The target is a MoaD/ThiS family protein from the Terrabacteria group.

Target sequence: MADVHLPSTLRPLFPDLPRQLELEAGTVEEAIAQLDERWPGLKDRLCEPGPALRRHINVYVDRERAELDAPLSKSSRVDVIAAISGGCQEPSRHVARAPRAR

Starting nanobody sequence: EVQLVESGGGLVQPGRSLTLSCAASGFTVNDRAMTWYRQAPGKQRELVAFINRRMIGYADSVKGRFTISRDNAKNSIYLQMNSLRPEDTALYYCAAYELGGPYTEAAVSYWGQGTQVTVSS

Folding the sequences together gives this model.
Amino acid sequence: MADVHLPSTLRPLFPDLPRQLELEAGTVEEAIAQLDERWPGLKDRLCEPGPALRRHINVYVDRERAELDAPLSKSSRVDVIAAISGGCQEPSRHVARAPRAR
Amino acid sequence: EVQLVESGGGLVQPGRSLTLSCAASGFTVNDRAMTWYRQAPGKQRELVAFINRRMIGYADSVKGRFTISRDNAKNSIYLQMNSLRPEDTALYYCAAYELGGPYTEAAVSYWGQGTQVTVSS
Repeated sequence: MADVHLPSTLRPLFPDLPRQLELEAGTVEEAIAQLDERWPGLKDRLCEPGPALRRHINVYVDRERAELDAPLSKSSRVDVIAAISGGCQEPSRHVARAPRAR
Repeated sequence: EVQLVESGGGLVQPGRSLTLSCAASGFTVNDRAMTWYRQAPGKQRELVAFINRRMIGYADSVKGRFTISRDNAKNSIYLQMNSLRPEDTALYYCAAYELGGPYTEAAVSYWGQGTQVTVSS
């Protein structure tokens, strides 16, 4: 099963949601759909219509930036990370040099 | 007729391990979401671990210590409980959910009678 790590910002909205889950899914999108089935409304907090990830939501599969169609395997680690809002984004601490090379 | 029969409870010292079993009859365990619940004296029943075909989740208090598993050949689910603590003392219930709904206690269709786990120094 893939090891899925969820952002702590979901906990106030879904009080019984573990930060860490094991789930079997073929893609990131399928993983989010399975979580939404158990915790209705969770997909809406991670995605916009389309579907696409919301702008402040970043997903990493085995530490590589990923989108909803990214494939998952039984050994995948999925990190769902929410940017902390308030006009100050955290990307300059971690990746300011790399993202500018797009 | 559906039956869920828990076993494997007992008295153990802190830091030790136990394996709980839940044998099902009247349905196939792979076809339903299933949960271990527990209830300590004077407390409300709480979810410990859940399993369906594609997901396993744990209460935060047991994550990393407890492991839920399924054996389709024996039509059973298990709870491996490691590093037991006195606060794990409770009556442990096996439960199976209705198909297709959210996984809440109110959506449980079948309950076992429970197996007692006592962790005492």

Every structure and effect described here comes from computational prediction rather than measurement.

Q: What does Arg54Tyr, in the binder's CDR2, do to the starting design?

A: It is expected to hurt, so the start remains the baseline. Arg54 makes a backbone hydrogen bond with target Glu24, forms a salt bridge with Glu30 and rests against Gln34. The mutant cannot be placed reliably, so a poor fit for the rigid ring is only a guess.

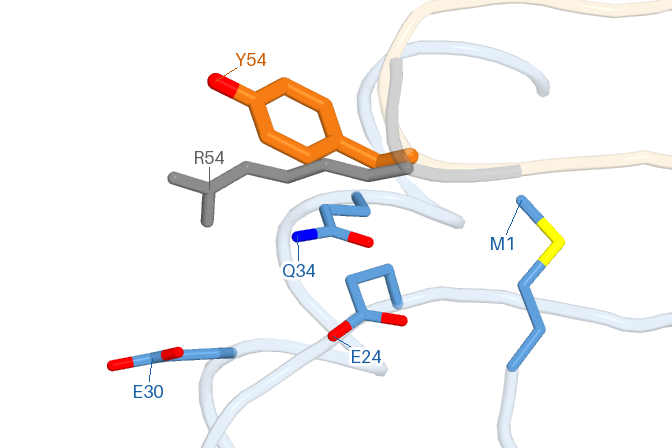
Arg54Tyr, with the old side chain gray, the new one orange, and target Met1, Glu24, Glu30 and Gln34 blue. Only one of the repeated predictions is pictured each time, with dashes for its possible hydrogen bonds; the text goes by what most predictions agree on, which may be fewer bonds.

Q: How does Ile56Lys, also in CDR2, fare?

A: No real change is expected, and Ile56 stays. Both residues touch target Met1 and pair backbones with Glu22, an interaction that needs no particular side chain. Lysine's added packing against Glu22 brings no evident benefit.

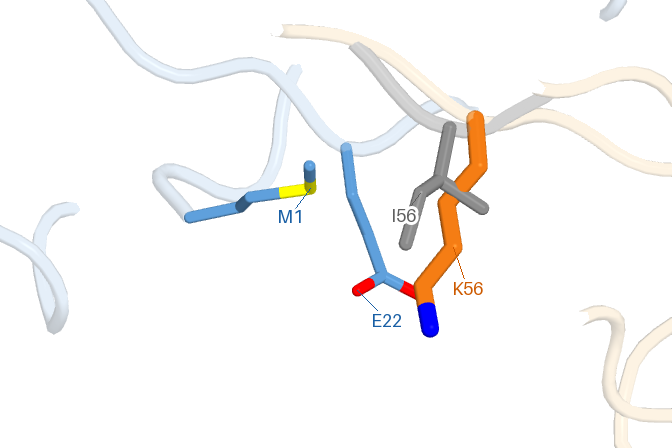
Ile56Lys beside target Met1 and Glu22.

Q: What follows from Tyr58Ser in CDR2?

A: This mutant is expected to be a much stronger binder and becomes the baseline. Tyrosine only grazes target Pro18 and Glu22, and serine only grazes Pro18 and Gln20. The gains lie elsewhere: binder Phe50 reaches target Leu21, binder Ile56 packs against Glu22, and framework Lys63 hydrogen-bonds to the target's Gln20 backbone. Removing the ring probably lets the surfaces settle together.

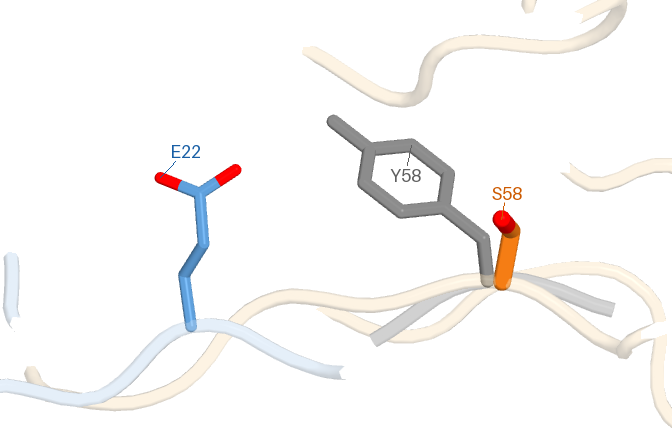
Tyr58Ser beside target Glu22.

Q: And Tyr97Gly, in CDR3?

A: It is expected to help and joins the baseline. Tyr97 brushes target Arg38, while glycine has no lasting contact. However, binder Gly101 and Tyr103 gain hydrogen bonds from their backbones to Arg38, and Tyr103 meets target Trp39. A smaller, more flexible residue may let the loop seat better.

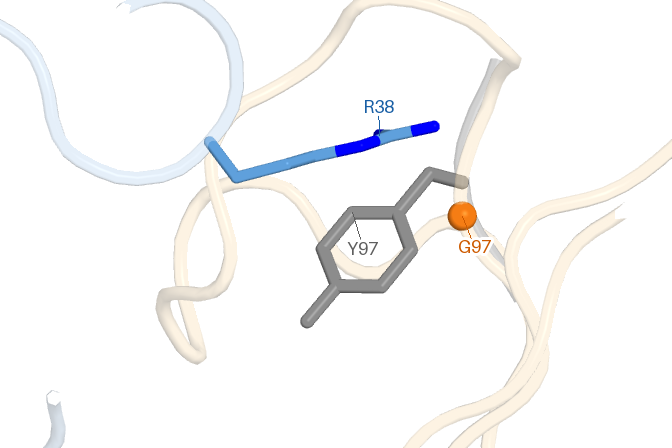
Tyr97Gly beside target Arg38.

Q: What is the effect of Phe50Met in CDR2?

A: A weaker binder is expected, so Phe50 stays. Its ring lies against target Pro18, Leu21 and Trp39. Methionine misses Leu21, and binder Ile56 and Asp60 lose their packing against target Glu22 and Pro18, respectively. The broad ring seems to fill this hydrophobic patch better.

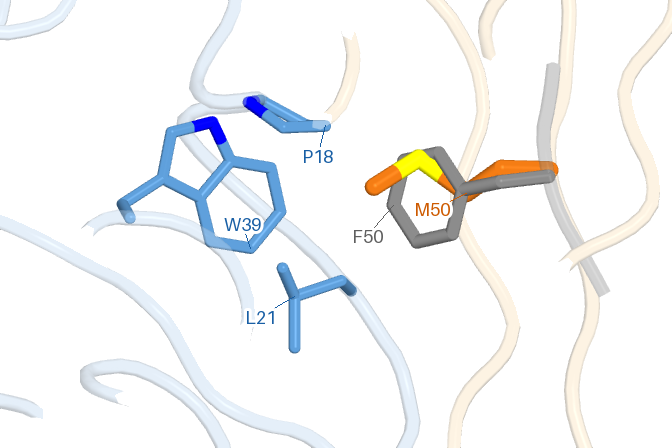
Phe50Met with target Pro18, Leu21 and Trp39.

Q: How does Met55His in CDR2 compare with the baseline?

A: It is expected to hurt greatly and is dropped. Met55 nestles among target Leu23, Gln34, Leu35, Arg38 and Trp39, whereas the mutant has no dependable placement. A rigid, polar ring plausibly suits this largely hydrophobic pocket less than a flexible, nonpolar chain.

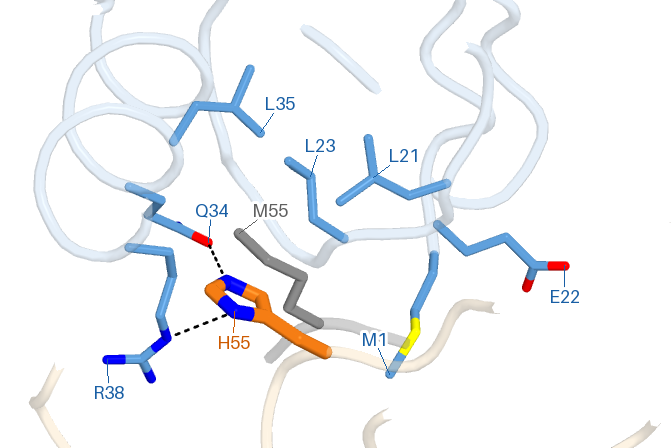
Met55His with target residues including Leu23, Gln34, Leu35 and Arg38.

Q: What about Leu99Phe in CDR3?

A: Predicted binding is about the same, and Leu99 is retained. Leucine skims target Arg38, and phenylalanine hydrogen-bonds to it through the backbone. The larger ring itself finds no steady packing partner.

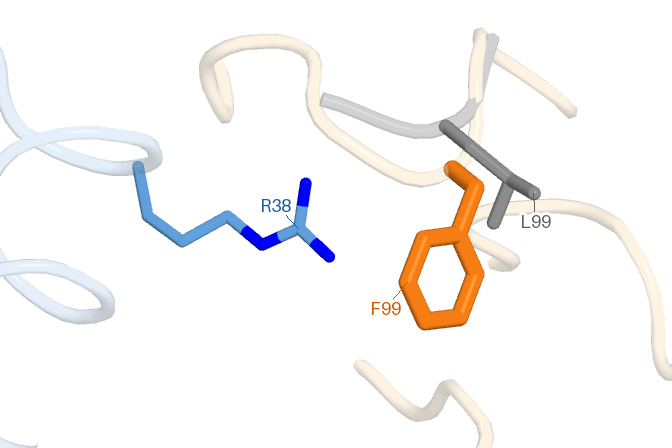
Leu99Phe beside target Arg38.

Q: With Gly97 in the binder, what does the reversal Ser58Tyr do?

A: It is expected to make a much weaker binder, so serine stays. Tyrosine merely grazes target Pro18, while binder Phe50, Ile56 and Asp60 lose their packing against target Leu21, Glu22 and Pro18, respectively. Bulk here appears to hold the neighbors away.

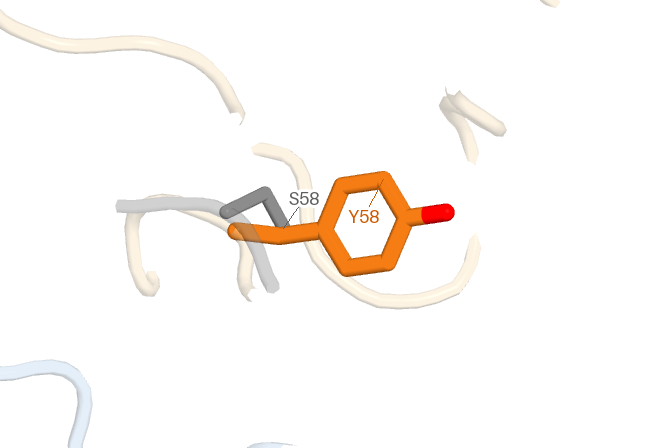
Ser58Tyr in the binder's CDR2.

Q: What happens with Asn52Asp in CDR2?

A: This replacement is expected to help and is carried forward. Asparagine scarcely reaches target Arg38, but aspartate, similar in size and negatively charged, forms a salt bridge with it. Binder Met55 also gains contact with target Leu21. These gains apparently outweigh the loss of binder Gly101's hydrogen bond to Arg38.

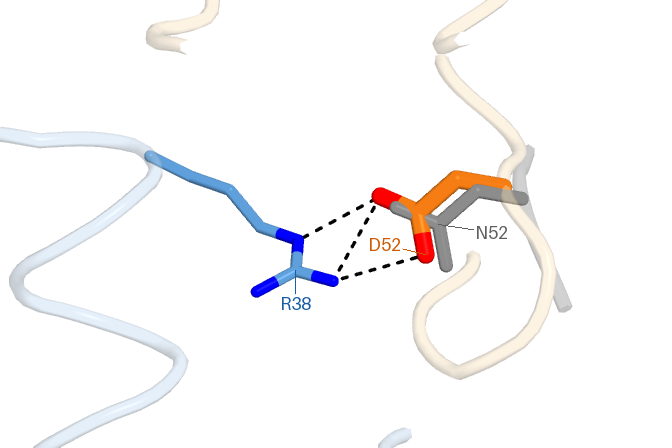
Asn52Asp beside target Arg38.

Q: How does Ser58Tyr fare once the binder carries Asp52?

A: Again it is expected to hurt badly, and the baseline stands. Tyrosine still only brushes target Pro18. Binder Ile56 trades packing against target Glu22 for Met1, binder Asp60 leaves Pro18, and binder Lys63 loses its bond to the Gln20 backbone. The new salt bridge does not rescue the ring.

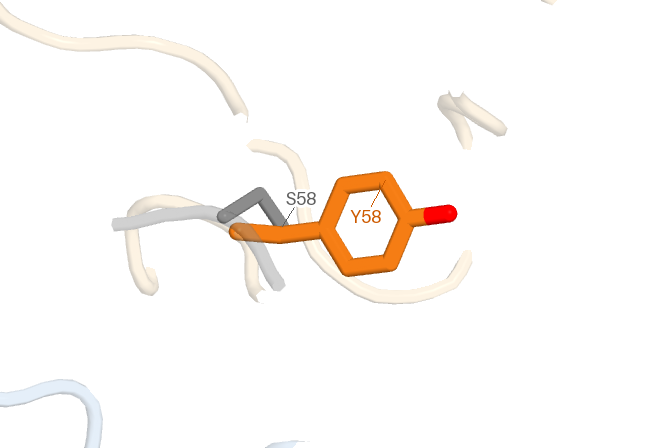
Ser58Tyr in the binder's CDR2.

Q: What does Gly101Tyr do in CDR3?

A: The mutant is expected to be a weaker binder and is set aside. Both residues make only glancing contact with target Glu37 and Arg38, so the contacts do not explain the result. The loop may need glycine's backbone freedom.

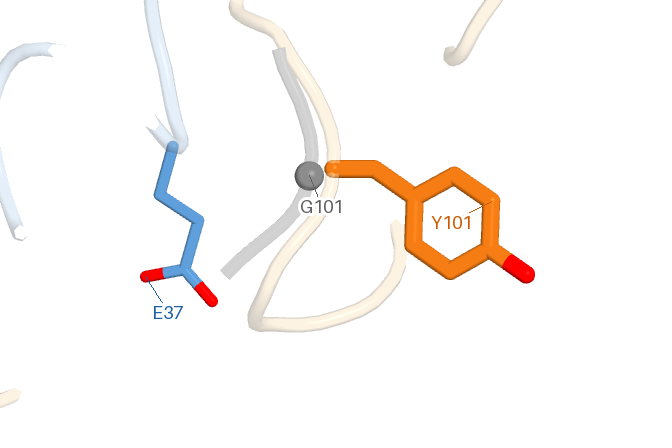
Gly101Tyr beside target Glu37.

Q: What comes of Ser58Phe?

A: Much weaker binding is expected, and Ser58 remains. Like serine, phenylalanine hardly meets target Pro18 and Gln20. Yet binder Arg54 loses its salt bridge to target Glu30, binder Ile56 shifts its packing from Glu22 to Met1, and binder Asp60 leaves Pro18. Since phenylalanine lacks tyrosine's hydroxyl, their shared bulk is the likely problem.

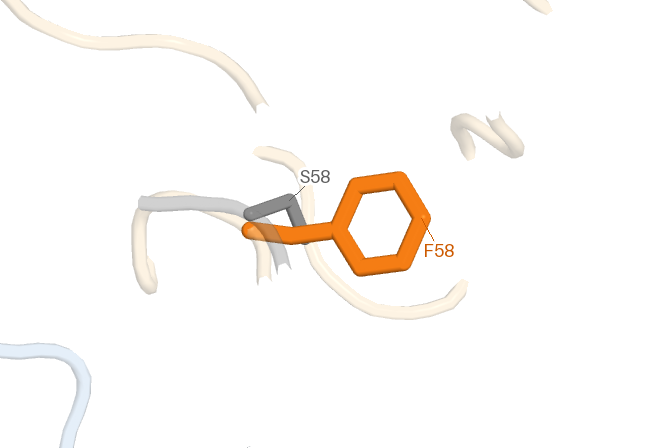
Ser58Phe in the binder's CDR2.

Q: How does Arg54Leu compare?

A: It is expected to make little difference and is not adopted. Leucine gives up the salt bridge with target Glu30 but keeps the backbone pairing with Glu24 and lies against Glu24 and Gln34. Binder Ile56 also picks up target Met1. The charge thus seems dispensable, which suggests that tyrosine's difficulty here is its shape.

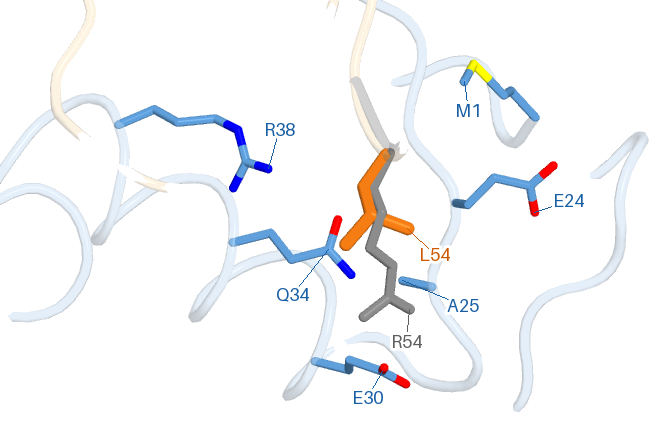
Arg54Leu with target residues including Glu24, Glu30 and Gln34.

Q: What is the result of Gly57Ser in CDR2?

A: It is expected to hurt severely, so glycine stays. Gly57 only skims target Leu21, whereas serine presses against Pro18 and Leu21 and hydrogen-bonds to the Gln20 backbone. Meanwhile, binder Phe50 loses Leu21. Even a small side chain may act as a wedge, adding contacts while displacing a more valuable one.

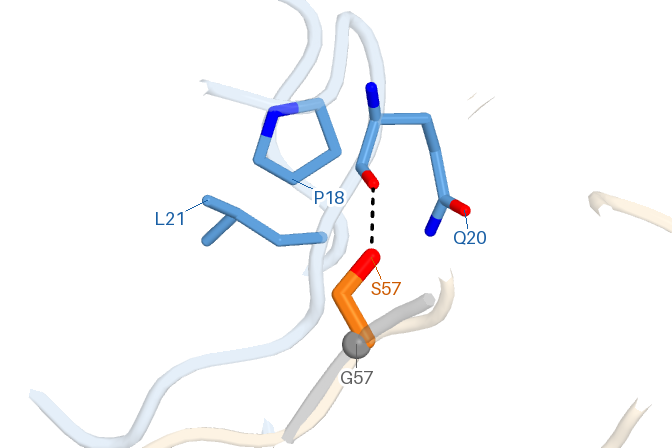
Gly57Ser with target Pro18, Gln20 and Leu21.

Q: And Asn30Gly, in CDR1?

A: The expected effect is neutral, and the baseline keeps Asn30. Neither residue makes sustained contact with the target, which probably explains the tolerance.

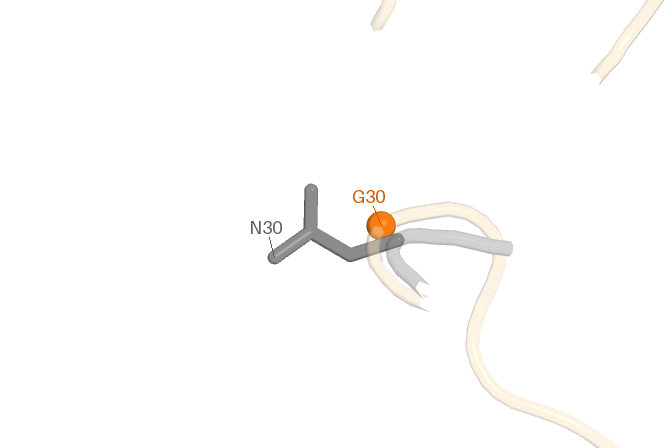
Asn30Gly in the binder's CDR1.

Q: What does Met55Gln do?

A: A far weaker binder is expected, and methionine is kept. Glutamine still touches target Leu23 and Arg38 and hydrogen-bonds to the Gln34 backbone, but loses packing against Leu21, Gln34, Leu35 and Trp39. The two side chains are similar in length, so polarity is the likely cause.

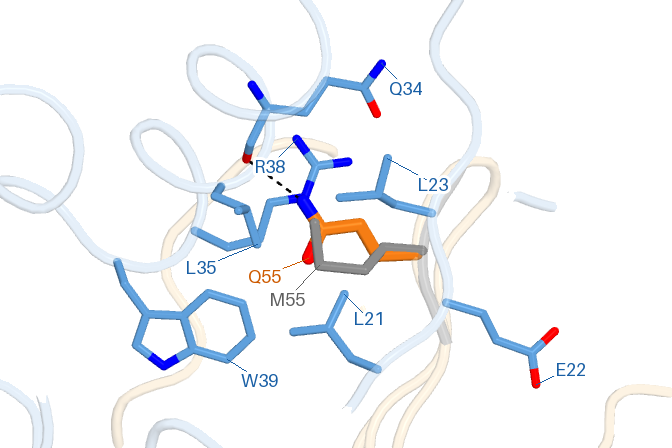
Met55Gln with target residues including Leu21, Leu23, Gln34, Leu35 and Trp39.

Q: How does Tyr103Asp in CDR3 turn out?

A: It is expected to hurt greatly and is discarded. Tyr103 pairs backbones with target Arg38 and lies against Arg38 and Trp39. Aspartate keeps only the packing against Arg38, with no salt bridge despite its charge. Farther off, binder Leu47 and Asp60 lose packing against target Asp16 and Pro18, and binder Arg54 loses its bridge to Glu30. The ring may steady the whole interface.

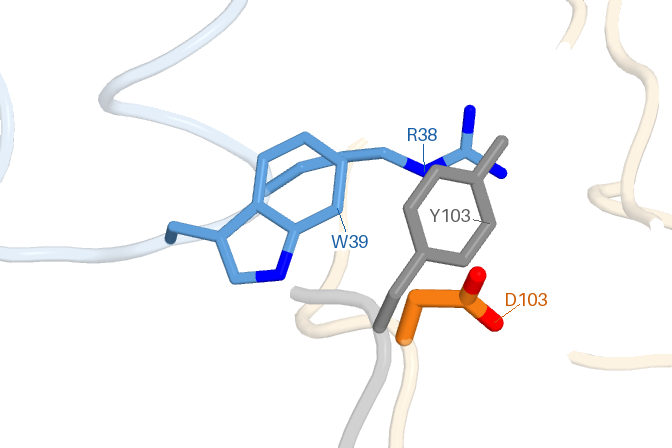
Tyr103Asp with target Arg38 and Trp39.

Q: What about Met55Tyr?

A: This mutant is expected to be a much weaker binder, leaving the baseline unchanged. Methionine contacts target Leu21, Leu23, Gln34, Leu35, Arg38 and Trp39, but no trustworthy arrangement emerges with tyrosine. Its ring is probably too large or stiff for the pocket.

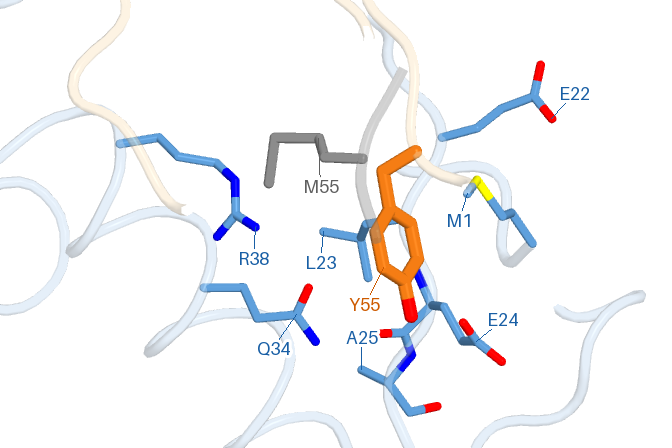
Met55Tyr laid onto the baseline's pose, with target residues including Leu23, Gln34 and Arg38.

Q: What follows from Met55Lys?

A: It is expected to hurt severely, so Met55 stays. The modelled complex becomes too uncertain to assign new contacts. Lysine is flexible like methionine, but would presumably bury a positive charge among the target's leucines and near its Arg38.

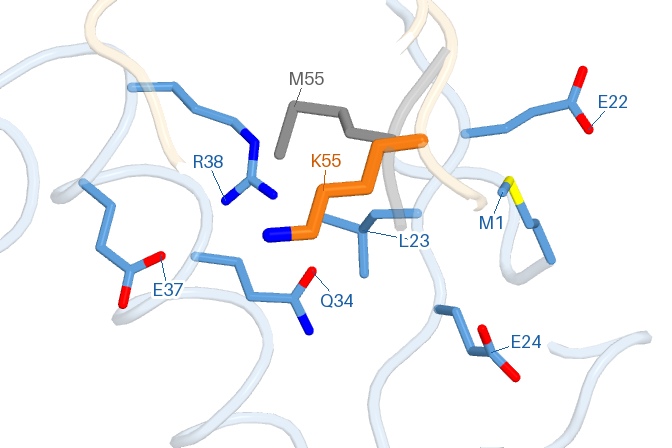
Met55Lys laid onto the baseline's pose, with target residues including Leu23, Gln34 and Arg38.

The best design is Tyr58Ser + Tyr97Gly + Asn52Asp, which is expected to be a much stronger binder than the start and has a confidently predicted interface.

Final sequence: EVQLVESGGGLVQPGRSLTLSCAASGFTVNDRAMTWYRQAPGKQRELVAFIDRRMIGSADSVKGRFTISRDNAKNSIYLQMNSLRPEDTALYYCAAGELGGPYTEAAVSYWGQGTQVTVSS

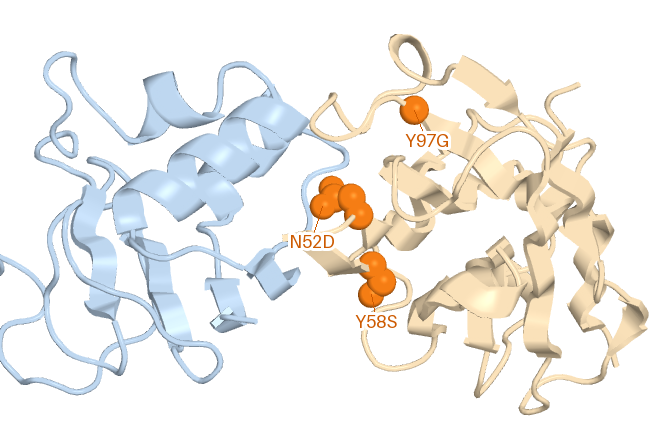
The final complex, with the target pale blue, the binder pale orange and the changed side chains as orange spheres.

Against this target, the predictions favor a hydrophobic center built on CDR2. The binder's flexible, nonpolar Met55 fits among target Leu21, Leu23, Leu35 and Trp39, while its aromatic Phe50 covers Pro18, Leu21 and Trp39. Target Arg38 is best met by an acidic residue at binder position 52 and by Tyr103, which also reaches target Trp39. Binder positions 54 and 56 pair backbones with target Glu24 and Glu22 and tolerate some side-chain change. Framework Asp60 and Lys63 add polar contacts with target Arg11 and Gln20, though neither is tested by replacement.

The predictions also favor small binder residues around these anchors: serine at 58 and glycine at 57, 97 and 101. They disfavor polar, charged or aromatic replacements at 55, tyrosine at 54, aromatic rings at 58, and loss of the ring at 50 or 103.